# Antibody Fv design against a plasmid maintenance system killer protein

A loop glutamate, flanked by a tryptophan, is the landmark of this site on the target, a plasmid maintenance system killer protein from Actinomycetes. In the starting antibody Fv, loops of the heavy chain (HC) surround that glutamate, while CDR-H3 also runs along a hydrophobic target strand. The light chain (LC) meets a mixture of charged and nonpolar residues. All structures and binding outcomes here are computed, not measured.

Target sequence: MEAGMLLIYDNEGLRRLAVDAAFRPIEWEPDLVRSYRQKLQSLFAARDREDLRQVASLDLRAENGRDGTRCSIRLVNGSRLLLTFDDSKTDQVTVVAIVGSSMREAAS

Starting Fv: VH: EVQLVQSGAEVKKPGSSVKVSCKASGYTFIYYFMHWVRQAPGQGLEWIGEILPVSGETNYNQKFKDRATLTVDKSTSTAYMELSSLRSEDTAVYYCARGLGGKLVVRGIGIWGQGTLVTVSS VL: DIQMTQSPSSVSASVGDRVTITCKASQGISEQLAWYQQKPGKSPKLLIYAYGERASGVPSRFSDSGSGTDFTLTISSLQPEDFATYFCQQSYSTPFTFGGGTKVEIK

The predicted pose of the binder on its target:
């Protein structure tokens, strides 16, 4: 068995960032692109979700609300990478989207 | 800390234009969409459009596309919304609001400015 | 344009009550729905956004559920500070559109 998880991408931009190191649209924040690529290395190296849970820097969280199978990991500036796991395919993860952080409104 | 500080209230006559400013601080201005939303007195919220400062890309609600102009000044981290050919029904509080990110990030609206009341009356 | 239909338009409830607010999109929005709270004279405040993520500092009594076109915001135990108007908003497709709002009044 090859080490690492199979990554499925729901977004063509996210897929291209993962497989083409030269792909860096000028409109996308460089720190976020770098953070995303860095965290993908941890996903590639993990065998399953439990391996990911052990990596503190990922801050793997089960998401509240609408879909009980959704998790997230930390990116730069409070952004998070949304992931979906399928219990029937424990060596596979779907890379869904990047969600930006919310911040409290400053006191006026 | 992210802050959006808008220009003060305005009173305008029908047929004129208004330009509302929104000074941003506490984040990397050029990579986050800036949204504009208005709220007439006692009414719901209406999205006017968005601008991505790094590229100048804009998306407008078609209702406003002929009258609204969104711009930015990257050197001062300030966004502007200009609305022309004003009518009494344009009387509203106008908000700027920072998006959750740019094009890589799923769309959404996060932090809101304090609002700018624009009153259109003869 | 995607229409957002929100109900009820208003509700009166007591402190401690469970309050639910529904929001229906005219087409599928891939869970890209947000909820905002607005108090009189103030700008909207984000509560829950894209894929059900709770905004920083928002109490856990606020949650949502739903998928596809039908979404529900729940306040599990209403507090005095929750007196406000609540809006849903889809962020799936431009133009972004808001529900008509639900005014929550505390008896």
């Amino acid at each position: 068995m090859e080490a690492g998880m199979l990554l499925i991408y729901d977004n063509e931009g996210l897929r291209r960032l993962a497989v083409d190191a030269a792909f860096r649209p000028i409109e996308w924040e460089p720190d976020l692109v770098r953070s995303y690529r860095q965290k993908l290395q941890s996903l590639f190296a993990a065998r399953d979700r439990e391996d990911l849970r052990q990596v503190a820097s990922l801050d793997l969280r089960a998401e509240n609300g609408r879909d009980g199978t959704r998790c997230s990991i930390r990116l730069v500036n409070g952004s998070r990478l949304l992931l979906t796991f399928d219990d029937s395919k424990t060596d596979q993860v779907t890379v869904v989207a990047i969600v930006g952080s919310s911040m409290r409104e400053a006191a006026s | 800390e992210v802050q959006l500080v808008q220009s003060g209230a305005e009173v305008k006559k029908p047929g004129s234009s208004v330009k509302v400013s929104c000074k941003a601080s506490g984040y990397t201005f050029i990579y986050y969409f800036m949204h504009w939303v208005r709220q007439a007195p006692g009414q719901g919220l209406e999205w006017i459009g968005e601008i991505l400062p790094v590229s100048g890309e804009t998306n407008y609600n078609q209702k406003f596309k002929d009258r609204a102009t969104l711009t930015v000044d990257k050197s001062t981290s300030t966004a502007y919304m200009e609305l022309s050919s004003l009518r009494s029904e344009d009387t509203a509080v106008y908000y700027c609001a920072r998006g959750l990110g740019g094009k890589l990030v799923v769309r959404g609206i996060g932090i809101w400015g304090q609002g700018t009341l624009v009153t259109v009356s003869s | 344009d995607i229409q957002m239909t929100q109900s009820p338009s208003s509700v009166s409830a007591s402190v401690g009550d469970r309050v639910t607010i529904t929001c229906k999109a005219s087409q599928g929005i891939s869970e890209q729905l947000a909820w905002y709270q607005q108090k009189p004279g103030k700008s909207p405040k984000l509560l829950i956004y894209a894929y059900g993520e709770r905004a920083s500092g928002v109490p856990s009594r606020f949650s949502d559920s739903g998928s596809g076109t039908d979404f529900t915001l729940t306040i599990s135990s209403l507090q005095p500070e929750d007196f406000a108007t609540y809006f849903c908003q889809q962020s799936y497709s431009t133009p972004f559109t808001f529900g008509g709002g639900t005014k929550v009044e505390i008896k």

Numbering is sequential along each chain, not by an antibody scheme. Binder residues are marked HC or LC, and unmarked ones belong to the target. Each mutant is built on, and compared with, the baseline, the best design so far.

1. HC L104F, in CDR-H3, ranks lower than the starting design. The leucine nestles among Leu14, Leu17, Trp28, Leu32 and Ile98, whereas phenylalanine reaches only Gly13 and Trp28. HC Lys103 gains a backbone hydrogen bond to Trp28, but the rigid ring apparently fits this hydrophobic patch poorly.

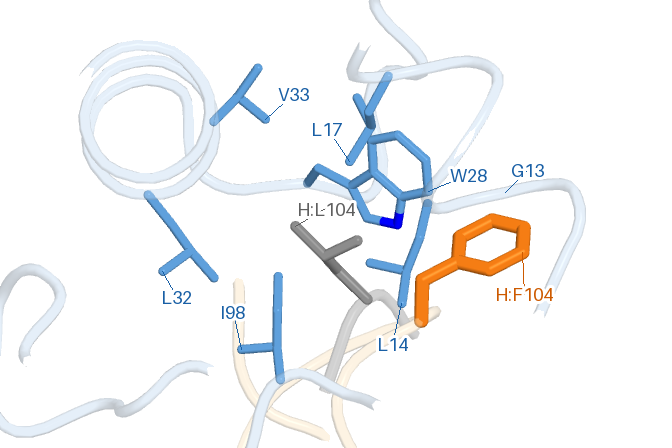
HC L104F near Trp28, Leu32 and Ile98, with the old side chain gray, the new one orange and target residues blue. These views use one predicted model apiece and draw its polar contacts as dashes; the discussion ignores those that don't recur across predictions.

2. LC L33A, in CDR-L1, leaves predicted binding about the same and is not kept. Both residues hydrogen-bond to Arg66 through the backbone, which probably explains why shortening the side chain matters little.

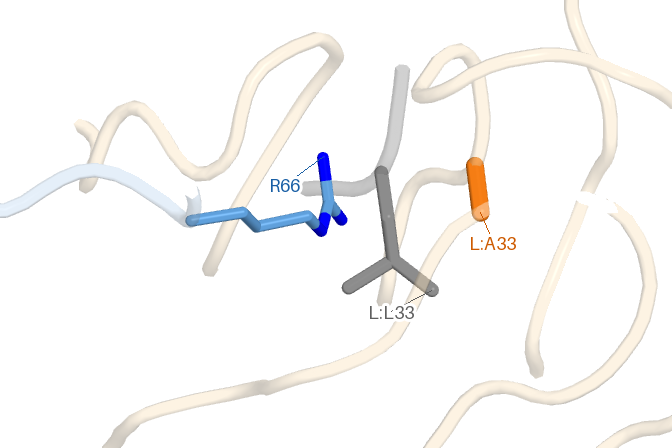
LC L33A beside Arg66.

3. LC Y51D, in CDR-L2, gives a poorer predicted binder. Tyrosine lies against Arg70, Leu82 and Val96. Aspartate instead forms salt bridges with Arg66 and Arg70, and HC Leu104 loses contact with Leu32. Complementary charge seems unable to replace the ring's broad packing surface.

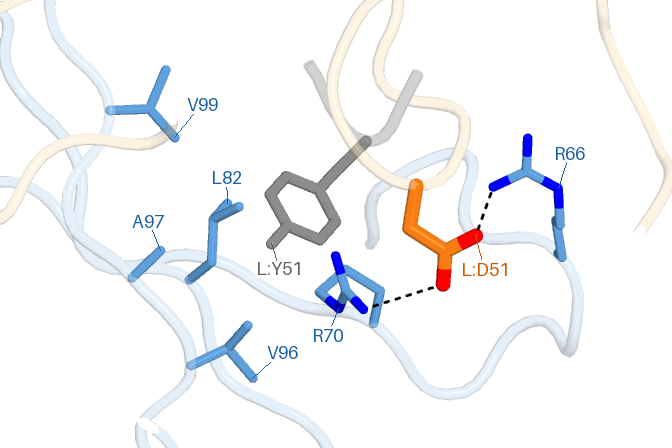
LC Y51D with Arg66, Arg70, Leu82 and Val96.

4. HC L100G/LC Y51R, in CDR-H3 and CDR-L2, is far less likely to bind, by the model. The leucine only grazes Gly100, Ser101 and Ser102, while the tyrosine covers Arg70, Leu82 and Val96. The mutant cannot be placed reliably. An arginine near Arg70 could be repelled, but neither mutation is tested alone.

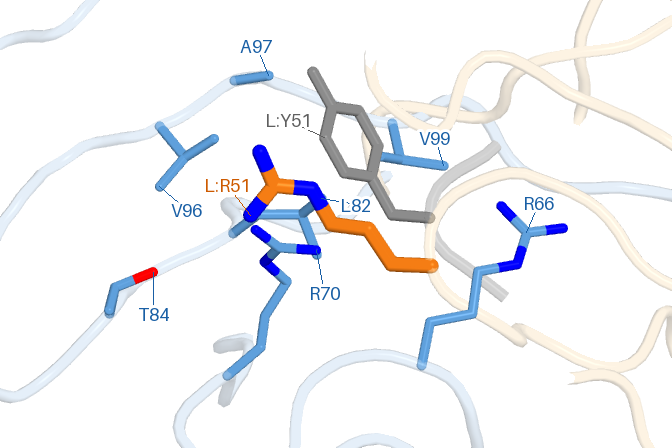
LC Y51R laid onto the earlier design's pose, near Arg66, Arg70 and Leu82.

5. HC E57K/L104G, in CDR-H2 and CDR-H3, ranks higher and becomes the baseline. Lysine replaces a like charge close to Glu27, though it scarcely touches that residue. Glycine gives up the leucine's hydrophobic packing and merely brushes Trp28 and Ile98, while LC Ser56 gains contact with Met103. Relief of repulsion, a freer loop, or both could explain the gain.

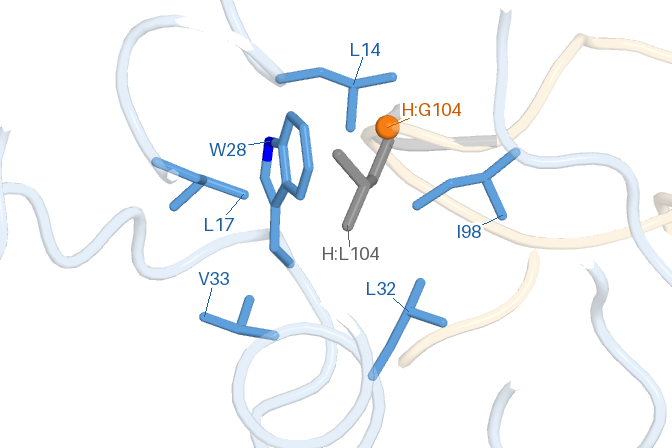
HC L104G with Leu14, Leu17, Trp28, Leu32 and Ile98.

6. With HC L52W/G104Y, in CDR-H2 and CDR-H3, predicted binding is far weaker. In the baseline, the leucine rests on Glu27 and the glycine sits beside Trp28 and Ile98. Two large rings may crowd this region, but the mutant has no dependable pose to confirm it.

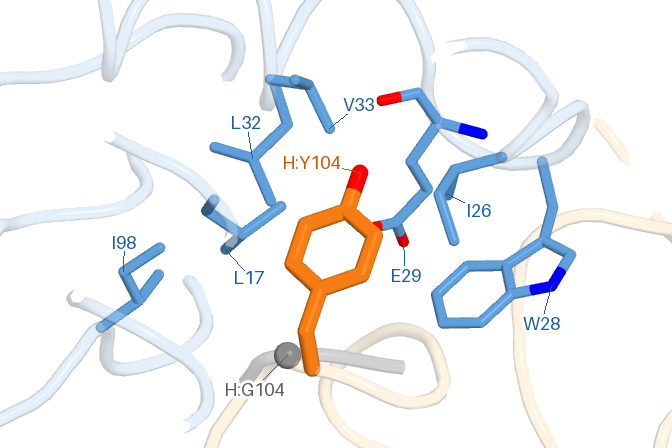
HC G104Y near Trp28, Leu32 and Ile98.

7. LC E31Y/E53H, in CDR-L1 and CDR-L2, ranks about level with the baseline, which stays. Histidine turns a like-charge approach to Glu63 into a hydrogen bond and keeps contact with Val99. Tyrosine finds no stable partner, forfeiting the glutamate's salt bridges to Arg66 and Arg70, and LC Asp64 also loses its bridge to Arg66. A gain and a loss may be cancelling.

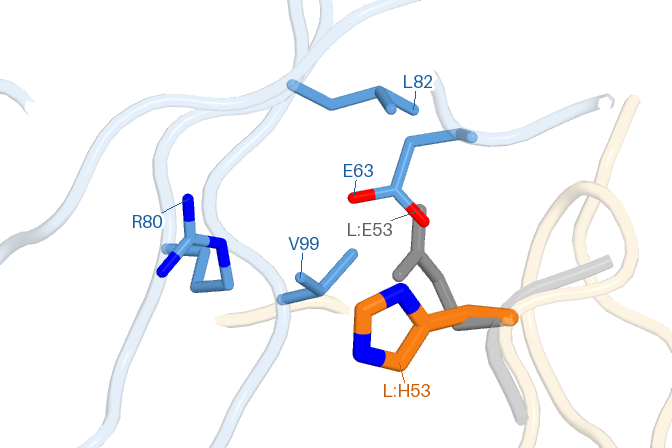
LC E53H with Glu63, Leu82 and Val99.

8. HC Y31T/K103F, in CDR-H1 and CDR-H3, is far inferior by the score. The tyrosine spans Glu27 through Pro30, and the lysine lies along Glu27 and Trp28, pairing its charge with the glutamate. No reliable complex emerges for the mutant. Removing the ring and the charge together plausibly undoes the grip on this loop, though their shares are unknown.

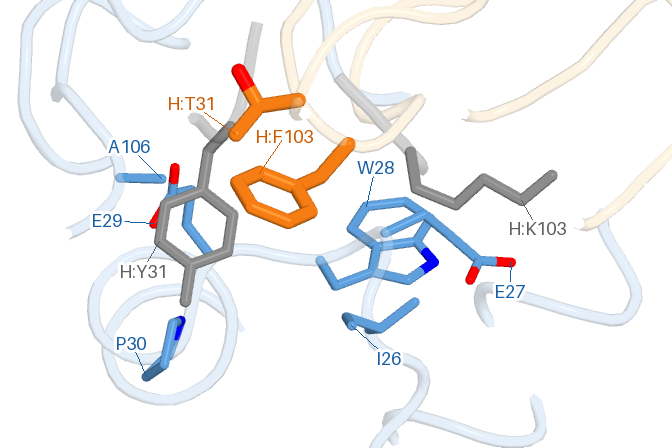
HC Y31T/K103F near Glu27, Trp28, Glu29 and Pro30.

9. HC Y27F/LC G52L, in CDR-H1 and CDR-L2, is about as likely to bind, by the model, and is set aside. The HC ring loses a marginal touch on Arg104. Where glycine skims Asn64 and Arg66, leucine reaches Glu63 and Val99. However, LC Glu53 withdraws from those same residues and LC Tyr51 leaves Val96, so packing seems merely redistributed.

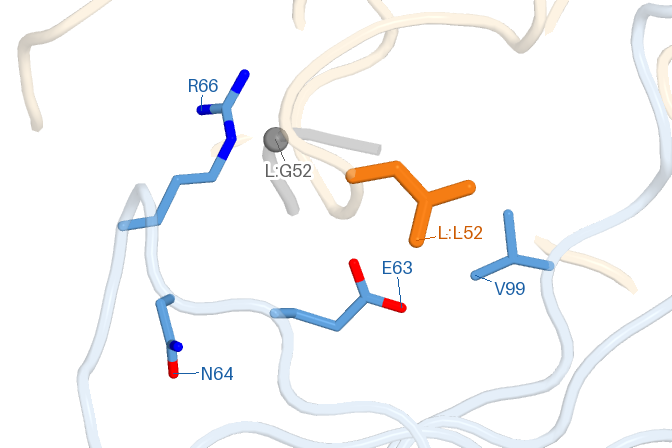
LC G52L with Glu63, Asn64, Arg66 and Val99.

10. HC R98S/I111L, at the two ends of CDR-H3, ranks far lower. The arginine hydrogen-bonds to the Ser101 backbone, and the isoleucine lightly touches Ser102 and Met103. The mutant's placement is uncertain, and these modest contacts hardly explain so large a drop. One or both residues may support the loop's shape.

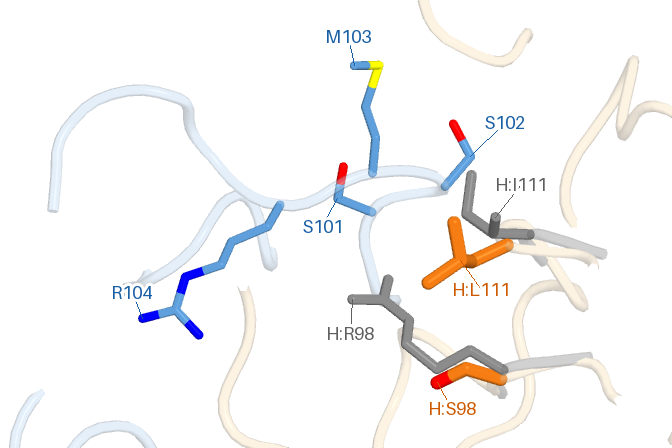
HC R98S/I111L laid onto the earlier design's pose, beside Ser101, Ser102 and Met103.

11. LC E53F, in CDR-L2, makes predicted binding stronger and is carried forward. Phenylalanine keeps the Val99 contact, removes the negative charge near Glu63, and packs against both Glu63 and Leu82. Val99 also gains LC Tyr49 as a neighbor while losing HC Val105 and HC Val106. A neutral ring appears to suit this partly acidic, partly nonpolar surface.

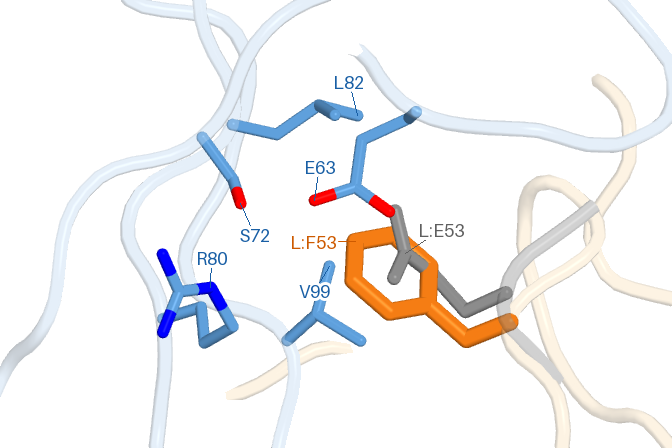
LC E53F with Glu63, Leu82 and Val99.

12. LC Y51I, in CDR-L2, is inferior by the score. The tyrosine's packing against Arg70 and Leu82 gives way to backbone hydrogen bonds to Arg70 from LC Ile51 and LC Ala50. Hydrophobicity alone seems insufficient, perhaps because a branched side chain cannot lie along an arginine as a flat ring can.

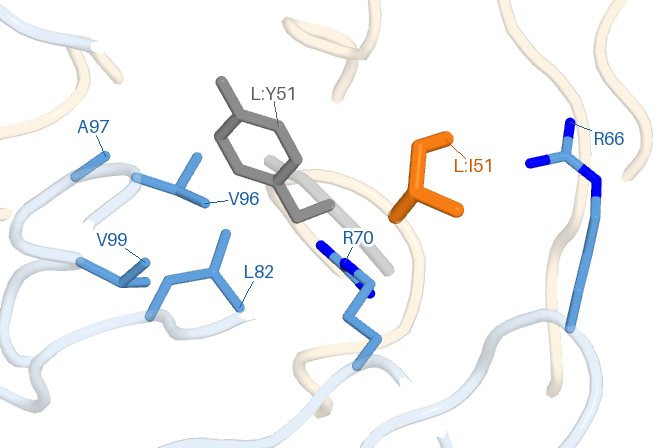
LC Y51I near Arg70 and Leu82.

13. HC Y32N/L100R, in CDR-H1 and CDR-H3, is a poorer predicted binder. Asparagine loses the tyrosine's faint contacts with Glu29 and Asn77. Arginine trades the leucine's packing against Ser102 for a hydrogen bond to the Ser101 backbone and a salt bridge with Glu105. Those new contacts look favorable and do not explain the decline.

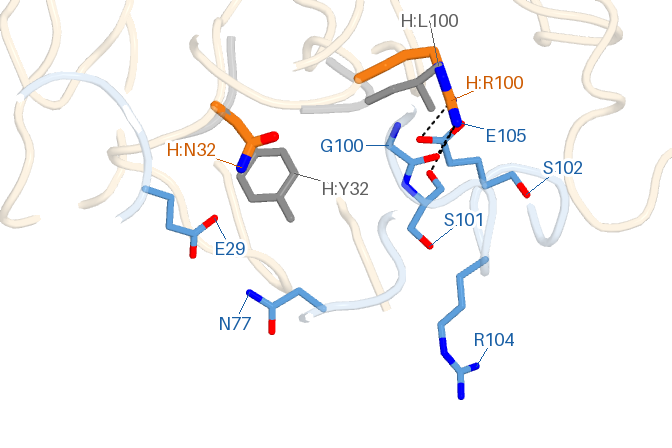
HC Y32N/L100R with Glu29, Asn77, Ser101, Ser102 and Glu105.

14. HC S55A/V106L, in CDR-H2 and CDR-H3, leaves the ranking essentially unchanged and is not adopted. Alanine still touches Glu27 but lacks the serine's hydrogen bond, and HC Leu52 loses contact there. The new leucine adds packing against Ala97 and preserves the backbone pairing with Ile98, possibly offsetting those losses.

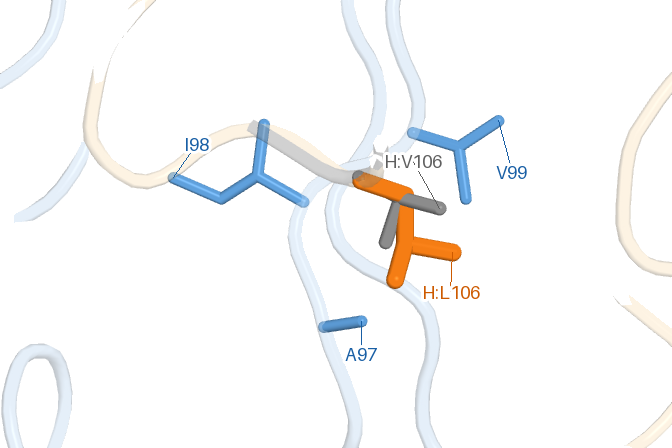
HC V106L along Ala97, Ile98 and Val99.

15. With HC G104V, in CDR-H3, predicted binding is weaker. Valine presses against Trp28 and Ile98, which glycine hardly reaches, and HC Val106 picks up Ala97, but HC Tyr31 loses Glu27. Filling this space may nudge neighboring contacts out of position.

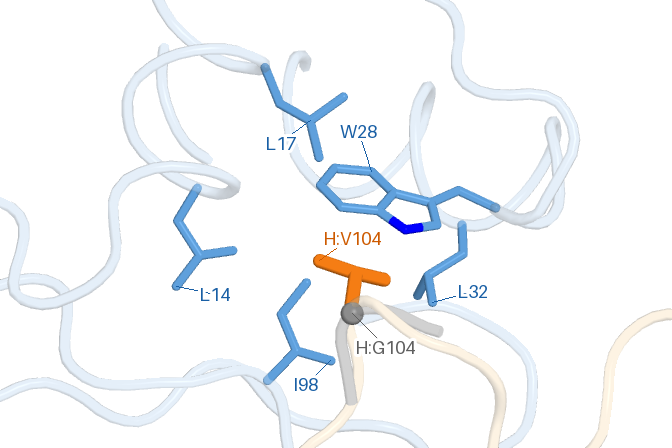
HC G104V near Trp28 and Ile98.

16. HC L52R/LC Y51A, in CDR-H2 and CDR-L2, is a far poorer predicted binder. It replaces the leucine resting on Glu27 and removes the ring covering Arg70 and Leu82, and the model finds no convincing pose. Losing the tyrosine is a likely contributor, given mutants 3 and 12, but the arginine's effect cannot be separated.

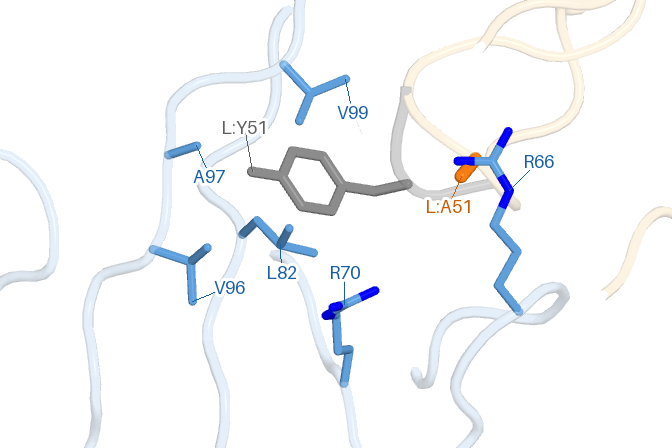
LC Y51A laid onto the earlier design's pose, near Arg70, Leu82 and Val96.

17. HC K103R/V105W, both in CDR-H3, is superior by the score and becomes the baseline. Arginine retains the lysine's packing and its salt bridge with Glu27. Where valine meets only Ile98, tryptophan spreads over Leu32, Ser79, Ile98, Val99 and Gly100. The pose shifts: HC Gly104 gains a backbone-to-backbone hydrogen bond with Ile98, HC Val106 regains Val99, LC Tyr49 moves from Val99 to Met103, and HC Leu100 leaves Ser102. Broader hydrophobic coverage and added backbone pairing plausibly help, although neither mutation is isolated.

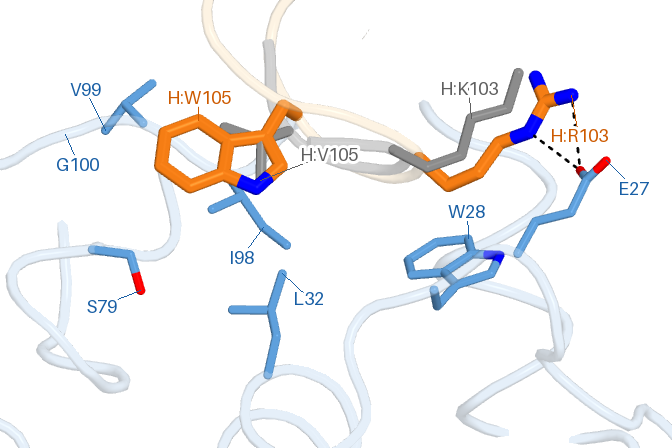
HC K103R/V105W with Glu27, Trp28, Leu32, Ser79, Ile98 and Val99.

Mutant 17 is the best design overall, carrying HC E57K/K103R/L104G/V105W and LC E53F. It ranks far higher than the start, and its interface is predicted with confidence.

Final Fv: VH: EVQLVQSGAEVKKPGSSVKVSCKASGYTFIYYFMHWVRQAPGQGLEWIGEILPVSGKTNYNQKFKDRATLTVDKSTSTAYMELSSLRSEDTAVYYCARGLGGRGWVRGIGIWGQGTLVTVSS VL: DIQMTQSPSSVSASVGDRVTITCKASQGISEQLAWYQQKPGKSPKLLIYAYGFRASGVPSRFSDSGSGTDFTLTISSLQPEDFATYFCQQSYSTPFTFGGGTKVEIK

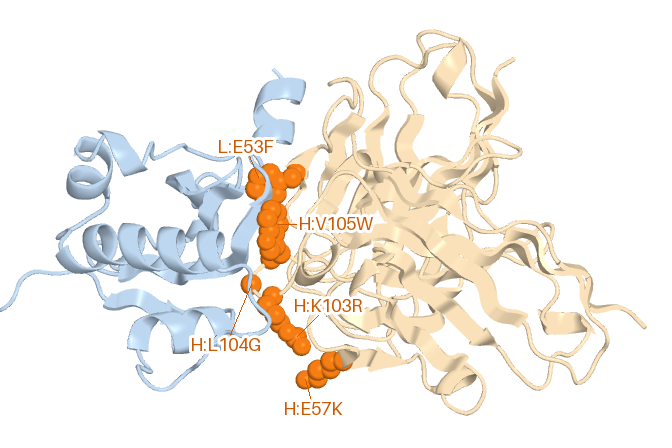
The whole final complex, with the target pale blue, the binder pale orange and side chains that differ from the start as orange spheres.

Around Glu27 and Trp28, the predictions favor an aromatic at HC 31 and a long, positive side chain at HC 103, with HC Leu52, HC Val54 and HC Ser55 enclosing the glutamate. Along the Ile98 strand, they favor glycine at HC 104, a large aromatic at HC 105, and valine or leucine at HC 106, whose backbone pairs with the target's. The preferences at HC 31, 103 and 105 rest on paired mutations and are less certain.

On the LC side, the clearest predicted preferences are tyrosine at LC 51, against Arg70 and Leu82, and phenylalanine at LC 53, against Glu63, Leu82 and Val99. LC Glu31 and framework LC Asp64 supply complementary charge to Arg66.

The predictions argue against acidic side chains facing Glu63 and probably Glu27, against branched or aromatic residues at HC 104, against replacing LC Tyr51, and against changing HC Arg98 and HC Ile111 together. They do not reward a new salt bridge that comes at the cost of the existing packing.